# Nanobody substitutions against a polymerase nucleotidyl transferase domain

The surface this nanobody covers combines hydrophobic side chains from strands and helices with polar loops and several acidic residues. It belongs to a polymerase nucleotidyl transferase domain-containing protein from Hyphomicrobiales, and the sequence may represent just one domain of it.

Target: MNVRPNHGVFAHENAALDAVVARLRDALDPREIWLFGSRARGESRADSDFDLLVVAKRGGVFGSDDYEMVDAPLNGSGVGCDIVPCSAEDFEDGAALPTSFVSRILREGRKLYDAGSP

Starting nanobody: EVQLVESGGGLVQPGGSLRLSCAASGFTFPPFTMGWFRQAPGQEREFVALILIKYGFTDYSDSARGRFTISRDNAKNTVYLQMNSLKPEDTGVYFCAASSRYVHGNRRYYDYWGQGTQVTVSS

Predicted starting complex, target first:
Amino acid sequence: MNVRPNHGVFAHENAALDAVVARLRDALDPREIWLFGSRARGESRADSDFDLLVVAKRGGVFGSDDYEMVDAPLNGSGVGCDIVPCSAEDFEDGAALPTSFVSRILREGRKLYDAGSP
Amino acid sequence: EVQLVESGGGLVQPGGSLRLSCAASGFTFPPFTMGWFRQAPGQEREFVALILIKYGFTDYSDSARGRFTISRDNAKNTVYLQMNSLKPEDTGVYFCAASSRYVHGNRRYYDYWGQGTQVTVSS
């Protein structure tokens, strides 16, 4: 089966992912960005979407319901992403529950960005 | 108007099985999270199971894990709860619930609720 790799206007998947992270960081000022799903598990196809959890800072510009706001920075990239916005409170509540979706991401995902790390 | 309509409750003997259904309608977009809660007489509603509709992720209470399975049919906007190995302590009214956002098993985060369907497990 011929598939079209999911790197949009960028040369390679790594370049696409780096550009996505930079756009989200610059537009949203998030606390953290996590890759999850098939790409984080190493089970993806070349055309698979990037599944991203984008965690807001407390008092930041977006909350857990802001789907349009977190998608907007990727306009024109051509990179298929499914972004789950998550408030700081929801992230922390989830992290405290061992079986939660957030806890699954913390165990199986890959952190792509942390505002507290240089 | 958002509606969640449960069905499939009934009387069953211990060790038996039931399959509950919850049909969702009236949402502009599919709910992000759907779940099942139950309430025994004189008790608060307690979490049973949830599913994140888009991702298929599921989570269960300790009492449900291993015996109950939540699943979805997105074409029908319906979630199911397959309940196996039923025990008398599973008796109660089972409510379908939904939220527009990612949430955990805390009932305070669910904005939409069905009317409930009775499940009775007795000899």
């Amino acid at each position: 089966m011929n598939v079209r790799p999911n790197h949009g206007v960028f040369a390679h998947e790594n370049a696409a992912l780096d550009a996505v992270v930079a756009r989200l960081r610059d537009a949203l000022d998030p606390r953290e960005i996590w890759l999850f799903g098939s790409r984080a598990r190493g089970e993806s196809r070349a055309d698979s979407d990037f599944d991203l959890l984008v965690v807001a800072k407390r008092g930041g510009v977006f909350g857990s319901d802001d789907y349009e706001m977190v998608d907007a920075p990727l306009n024109g990239s051509g990179v298929g992403c499914d972004i789950v916005p998550c408030s700081a409170e929801d992230f922390e509540d989830g992290a405290a529950l061992p079986t939660s979706f957030v806890s699954r991401i913390l165990r199986e995902g890959r952190k792509l960005y942390d505002a507290g790390s240089p | 108007e958002v509606q969640l309509v449960e069905s499939g409750g009934g009387l069953v003997q211990p060790g038996g099985s039931l399959r509950l259904s919850c049909a969702a309608s009236g949402f502009t977009f599919p709910p992000f999270t759907m779940g099942w809660f139950r309430q025994a007489p004189g008790q608060e509603r307690e979490f049973v199971a949830l599913i994140l509709i888009k991702y298929g992720f599921t989570d269960y209470s300790d009492s449900a894990r291993g015996r109950f399975t939540i699943s979805r049919d997105n074409a029908k906007n319906t979630v199911y709860l397959q309940m196996n190995s039923l025990k008398p302590e599973d008796t109660g009214v089972y409510f379908c619930a939904a939220s527009s956002r990612y949430v955990h098993g805390n009932r305070r985060y669910y904005d939409y609720w069905g009317q409930g369907t009775q499940v009775t497990v007795s000899s």

Numbering runs sequentially along each chain. The target's hydrophobic residues at the site include F36, V84, F101 and V102, and its acidic ones include D65, D82, D90 and D93. All structures, and all gains, losses and neutral effects, are computational estimates rather than measurements. Each mutant is made from and compared with the template, meaning the best design so far.

## 1. L52M

L52M in CDR2 is predicted to impair binding. The leucine rests against target F101, whereas the methionine mutant cannot be placed reliably on the target. A longer, more flexible side chain may support that ring less well. The template keeps L52.

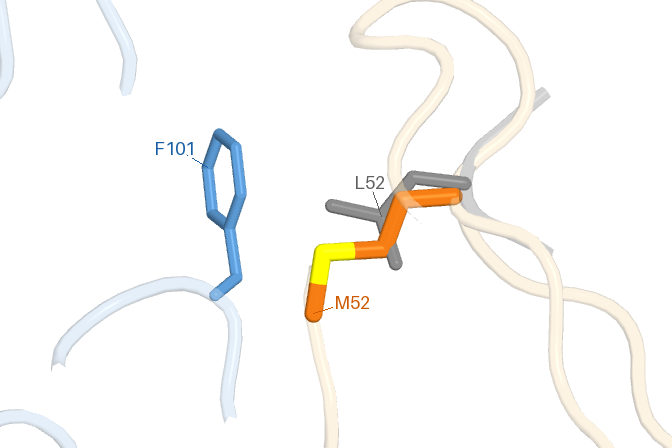
L52M beside target F101, overlaid on the earlier pose, with the old side chain gray, the new one orange and target residues blue. These views use one predicted model apiece and draw its polar contacts as dashes; the text counts only contacts that most of the models share.

## 2. K54S and F57W

The CDR2 pair K54S and F57W comes out far behind in the prediction. In the template, K54 forms a salt bridge with target D82, and F57 lies against target S100, F101 and R104. The mutant has no dependable pose. Serine gives up the charge and tryptophan may be too bulky, but the two effects cannot be separated. Neither substitution is kept.

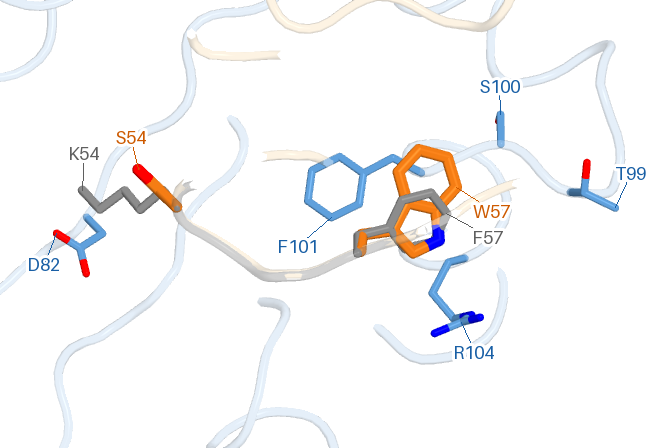
K54S and F57W on the earlier pose, with target D82, T99, S100, F101 and R104.

## 3. D59Y

The calculation strongly disfavors D59Y in CDR2. The aspartate touches target loop residue T99 and hydrogen bonds to it, and with tyrosine the binding geometry becomes uncertain. A large ring probably cannot reproduce this short polar contact. D59 stays in the template.

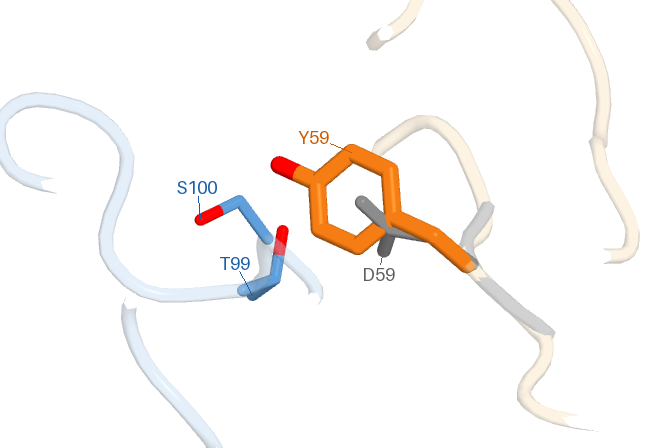
D59Y on the earlier pose, near target T99 and S100.

## 4. Y109R

With Y109R in CDR3, the modelled interface improves. The tyrosine's hydrogen bond to target D93 gives way to a salt bridge with target D90, suggesting that a long cationic side chain suits this acidic helix. Binder R101 loses its own salt bridge to that aspartate, H104 loses its hydrogen bond to the same residue's backbone, and Y102 no longer meets target V102. Despite those losses, this mutant becomes the template.

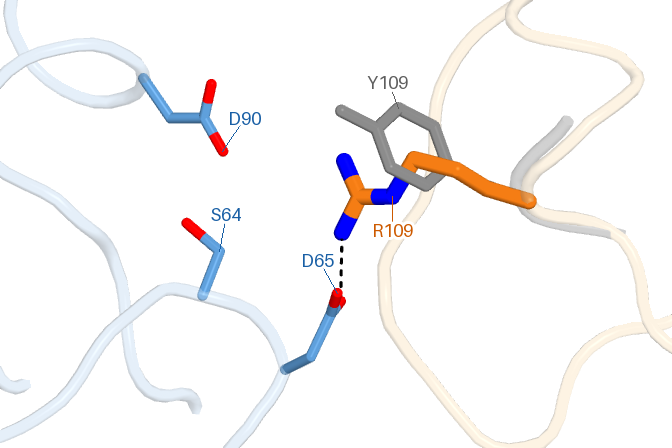
Y109R with target S64, D65 and D90, the old binder overlaid on the new pose.

## 5. L52N, Y55F and F57Y

Together, L52N, Y55F and F57Y in CDR2 are computed to be highly unfavorable. All three original residues contact target F101, and Y55 also reaches target F36 and D51. No trustworthy complex emerges for the mutant. Placing a small polar amide beside the target's ring is a plausible cost, although no substitution is isolated here. The template is unchanged.

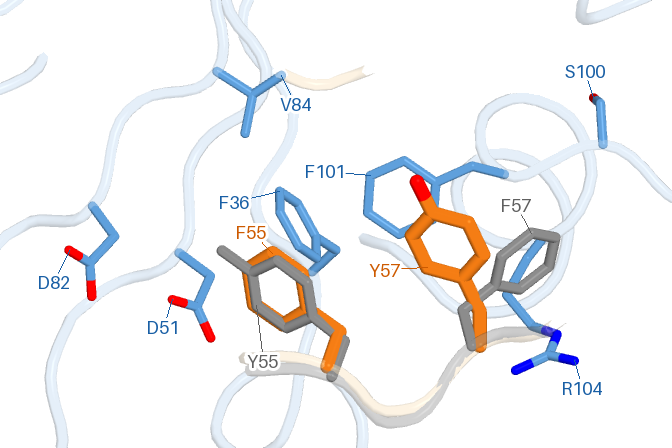
Y55F and F57Y on the earlier pose, with target residues including F36, D51, F101 and R104.

## 6. K54R and R101T

Combining K54R in CDR2 with R101T in CDR3 is predicted to improve binding. R54 preserves the lysine's salt bridge with target D82. T101 replaces a salt bridge to target D65 with a hydrogen bond and also touches target Y67, while binder R65 gains a hydrogen bond to target T99. The compact threonine may fit this loop well, but the benefit could come from either substitution. Both are carried forward.

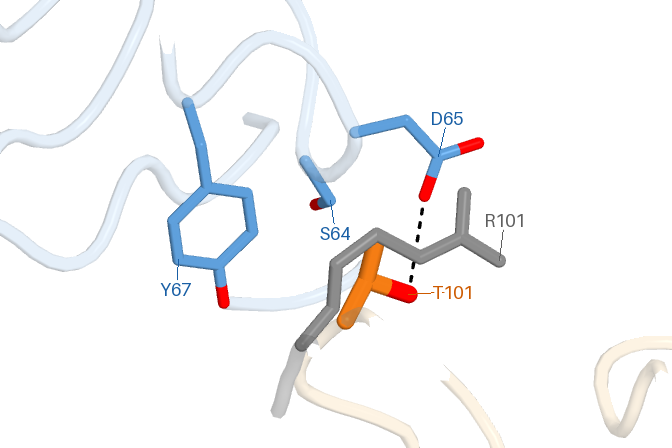
R101T beside target S64, D65 and Y67.

## 7. F57I, Y102F and H104N

The modelled interface deteriorates sharply with F57I in CDR2 plus Y102F and H104N in CDR3. Beforehand, F57 covers target S100, F101 and R104. Binder Y102 meets target F101 and makes a backbone hydrogen bond to target Y67, while H104 only grazes target L97 and S100. The new contacts are too uncertain to read. Losing the flat ring at binder position 57 may matter, though any of the three could contribute. None is retained.

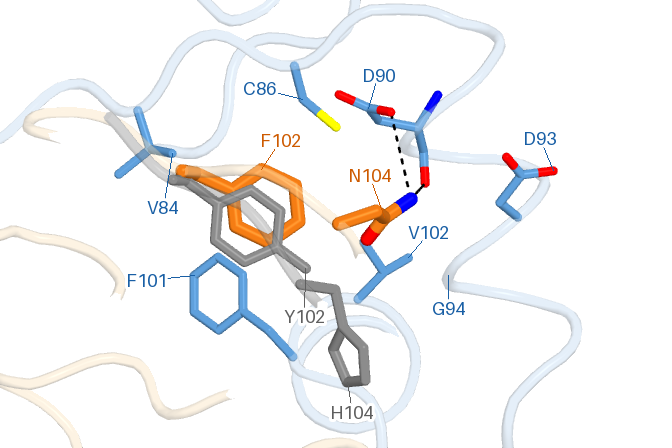
Y102F and H104N amid target residues including V84, D90, D93 and F101.

## 8. Y102L

Y102L in CDR3 comes out ahead in the prediction. Leucine keeps the contact with target F101 and adds target V84, so a branched aliphatic side chain appears to suit this hydrophobic patch. The backbone hydrogen bond to target Y67 now comes from binder S100. Binder T101 reaches target S64, and H104 regains its bond to the backbone of target D90. In exchange, binder F32 leaves target Y67, R54 loosens against target D82, and T101 loses its hydrogen bond to target D65. L102 enters the template.

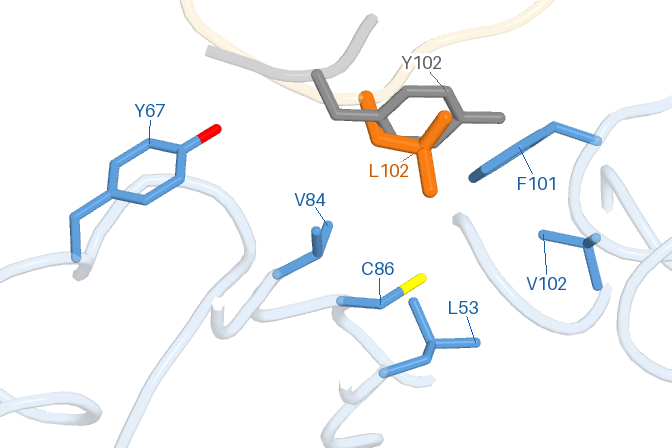
Y102L with target L53, Y67, V84, C86, F101 and V102.

## 9. G105S

G105S in CDR3 is computed to be about neutral. Glycine has no persistent target contact, and serine merely brushes target L97. Binder H104 gains contact with target S100 but loses its bond to the backbone of target D90, and binder R65 disengages from target T99. These changes may roughly cancel. The template keeps G105.

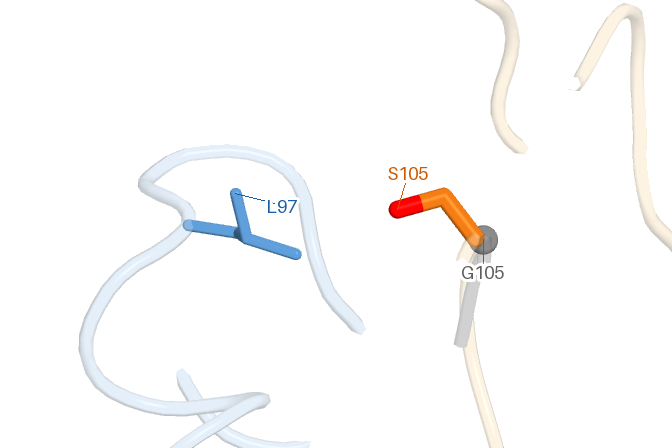
G105S near target L97.

## 10. F32I

F32I in CDR1 is predicted to impair binding severely. Phenylalanine sits against target V84, and the isoleucine mutant finds no reliable placement. Since both side chains are hydrophobic, the ring's reach or flat shape is probably what counts. F32 is retained.

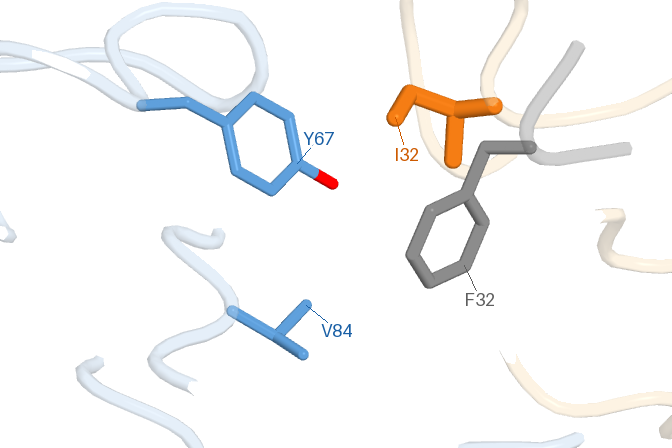
F32I with target Y67 and V84.

## 11. L52H, T101R and G105S

The calculation favors L52H in CDR2 combined with T101R and G105S in CDR3. Histidine contacts target F101 as leucine does, the restored arginine lies against target S64 and D65 as threonine does, and S105 skims target L97. Binder H104 and R65 shift their contacts as in mutant 9.

G105S alone is neutral, which points toward the other substitutions or the combination. A histidine ring could pair well with the target's phenylalanine, but the contacts do not explain the gain. All three substitutions join the template.

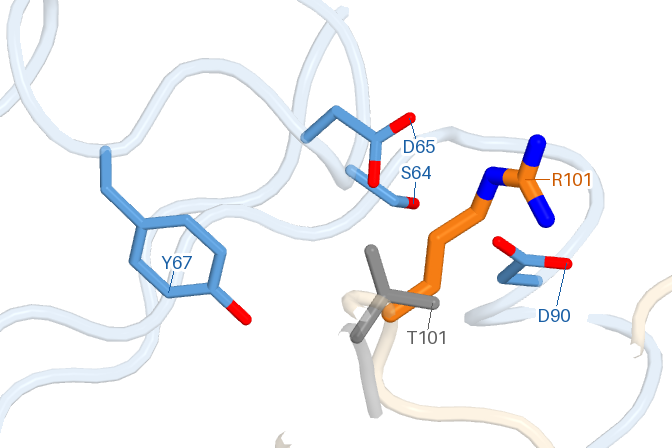
T101R with target S64, D65, Y67 and D90.

## 12. Y55P

Y55P in CDR2 falls far behind the template in the prediction. Tyrosine spans target F36, V84 and F101, while the proline mutant has no well-defined binding mode. Proline removes that broad aromatic surface and constrains the backbone, and either effect could be responsible. Y55 stays.

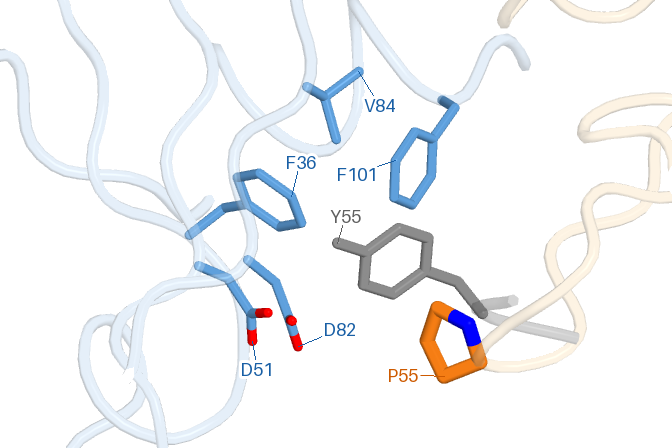
Y55P on the earlier pose, with target F36, D51, D82, V84 and F101.

## 13. R54Y, Y55K and H104I

R54Y and Y55K in CDR2, with H104I in CDR3, are strongly disfavored by the calculation. In the template, R54 makes only glancing contact with target D82 and I83, Y55 covers the hydrophobic patch, and H104 rests on target L97 and S100. The mutant cannot be positioned with confidence. A charged lysine over target F36, V84 and F101 is a likely liability, though its share is unknown. The template stands.

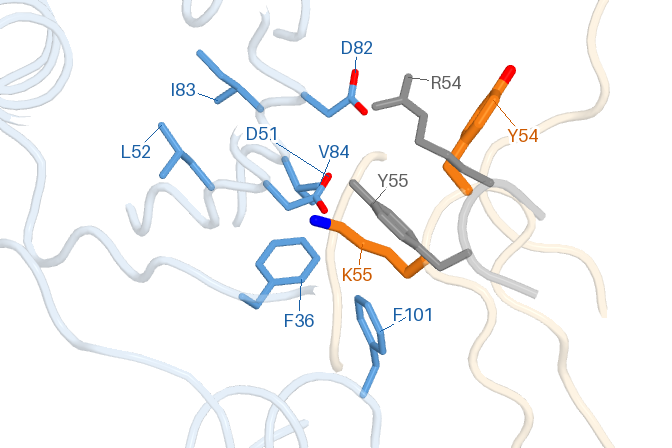
R54Y and Y55K on the earlier pose, with target residues including F36, D82, I83, V84 and F101.

## 14. F57Y

Predicted binding is essentially unchanged by F57Y in CDR2. Tyrosine keeps the ring's contacts with target S100, F101 and R104 and adds hydrogen bonds to the backbone of target T99 and S100. Those bonds may only repay the cost of taking the hydroxyl out of water. This tolerance suggests that F57Y alone does not account for mutant 5. The template keeps F57.

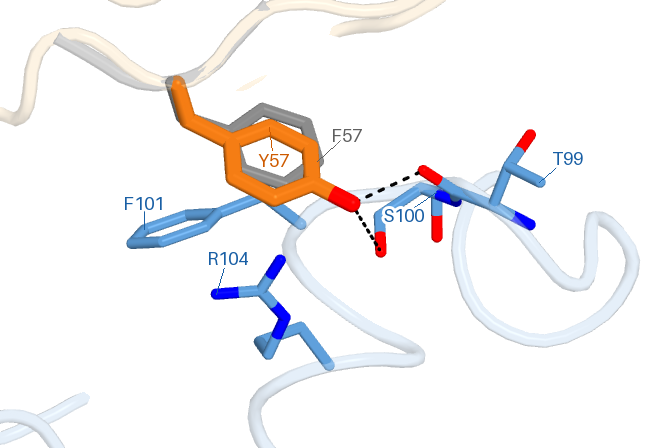
F57Y beside target T99, S100, F101 and R104.

## 15. L102M

L102M in CDR3 is computed to be unfavorable. Both side chains contact target V84 and F101, but methionine trades target V102 for target L53. Leucine's branched shape may fill the space better, with less flexibility to lose on binding. L102 remains.

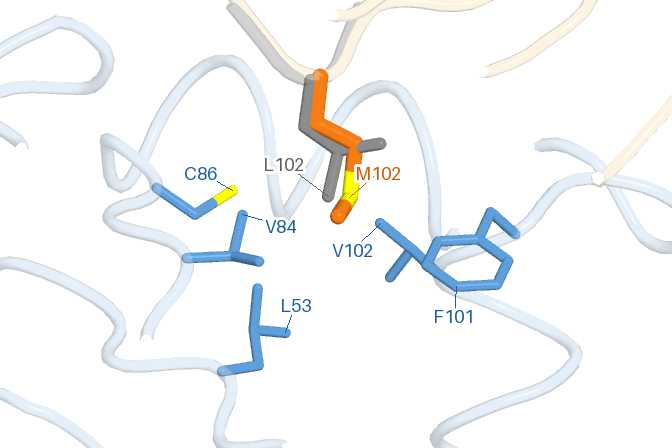
L102M with target L53, V84, C86, F101 and V102.

## 16. F29S, H52D and Y55F

With F29S in CDR1 and H52D and Y55F in CDR2, the modelled interface deteriorates greatly. Binder position 29 loses a faint contact with target E68, and D52 scarcely reaches target F101. F55 retains the tyrosine's partners and adds target D51 and D82. A short, charged side chain beside target F101 is a plausible cause, echoing L52N in mutant 5. Both mutants also carry Y55F, however, so loss of the hydroxyl cannot be excluded. None of these substitutions is kept.

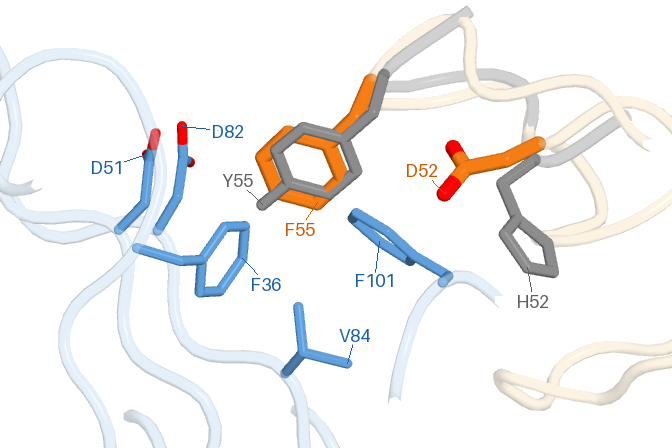
H52D and Y55F with target F36, D51, D82, V84 and F101.

## The resulting design

Mutant 11 is the best overall and comes out far ahead of the start in the prediction, with a confidently modelled interface. It carries L52H, K54R, Y102L, G105S and Y109R, with position 101 back at its original arginine.

Final nanobody: EVQLVESGGGLVQPGGSLRLSCAASGFTFPPFTMGWFRQAPGQEREFVALIHIRYGFTDYSDSARGRFTISRDNAKNTVYLQMNSLKPEDTGVYFCAASSRLVHSNRRRYDYWGQGTQVTVSS

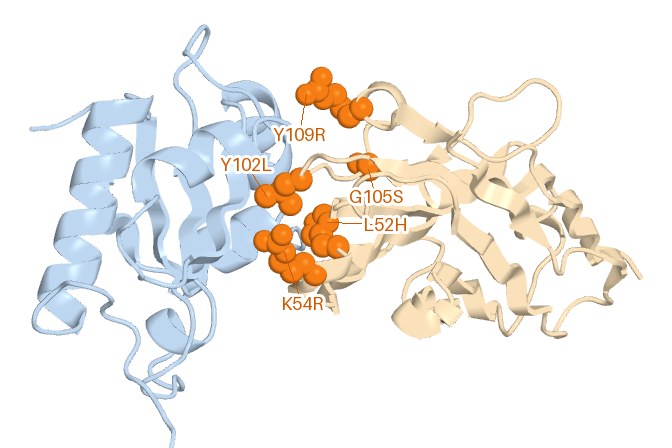
The whole final complex, with the target pale blue, the binder pale orange and the side chains that differ from the start as orange spheres.

## What this target wants from a binder

The predictions favor close coverage of target F36, V84 and F101. On the binder, that means aromatic rings at F32 and Y55, phenylalanine or tyrosine at 57, and leucine in preference to tyrosine or methionine at 102. Position 52 should stay against target F101, as leucine and histidine do, although histidine is tested only in combination.

Around this core, the calculations favor binder D59 hydrogen bonding to target T99 and binder R109 pairing with target D90. Binder S100 adds a backbone hydrogen bond to target Y67, and H104 lies against the target loop at L97 and S100. Binder position 101 accommodates arginine or threonine, and 105 glycine or serine.

The single substitutions most disfavored are F32I, Y55P and D59Y, followed by methionine at 52 or 102. Combined mutants suggest, less certainly, avoiding asparagine or aspartate at 52, loss of the positive charge at 54, lysine or phenylalanine at 55, and isoleucine or tryptophan at 57.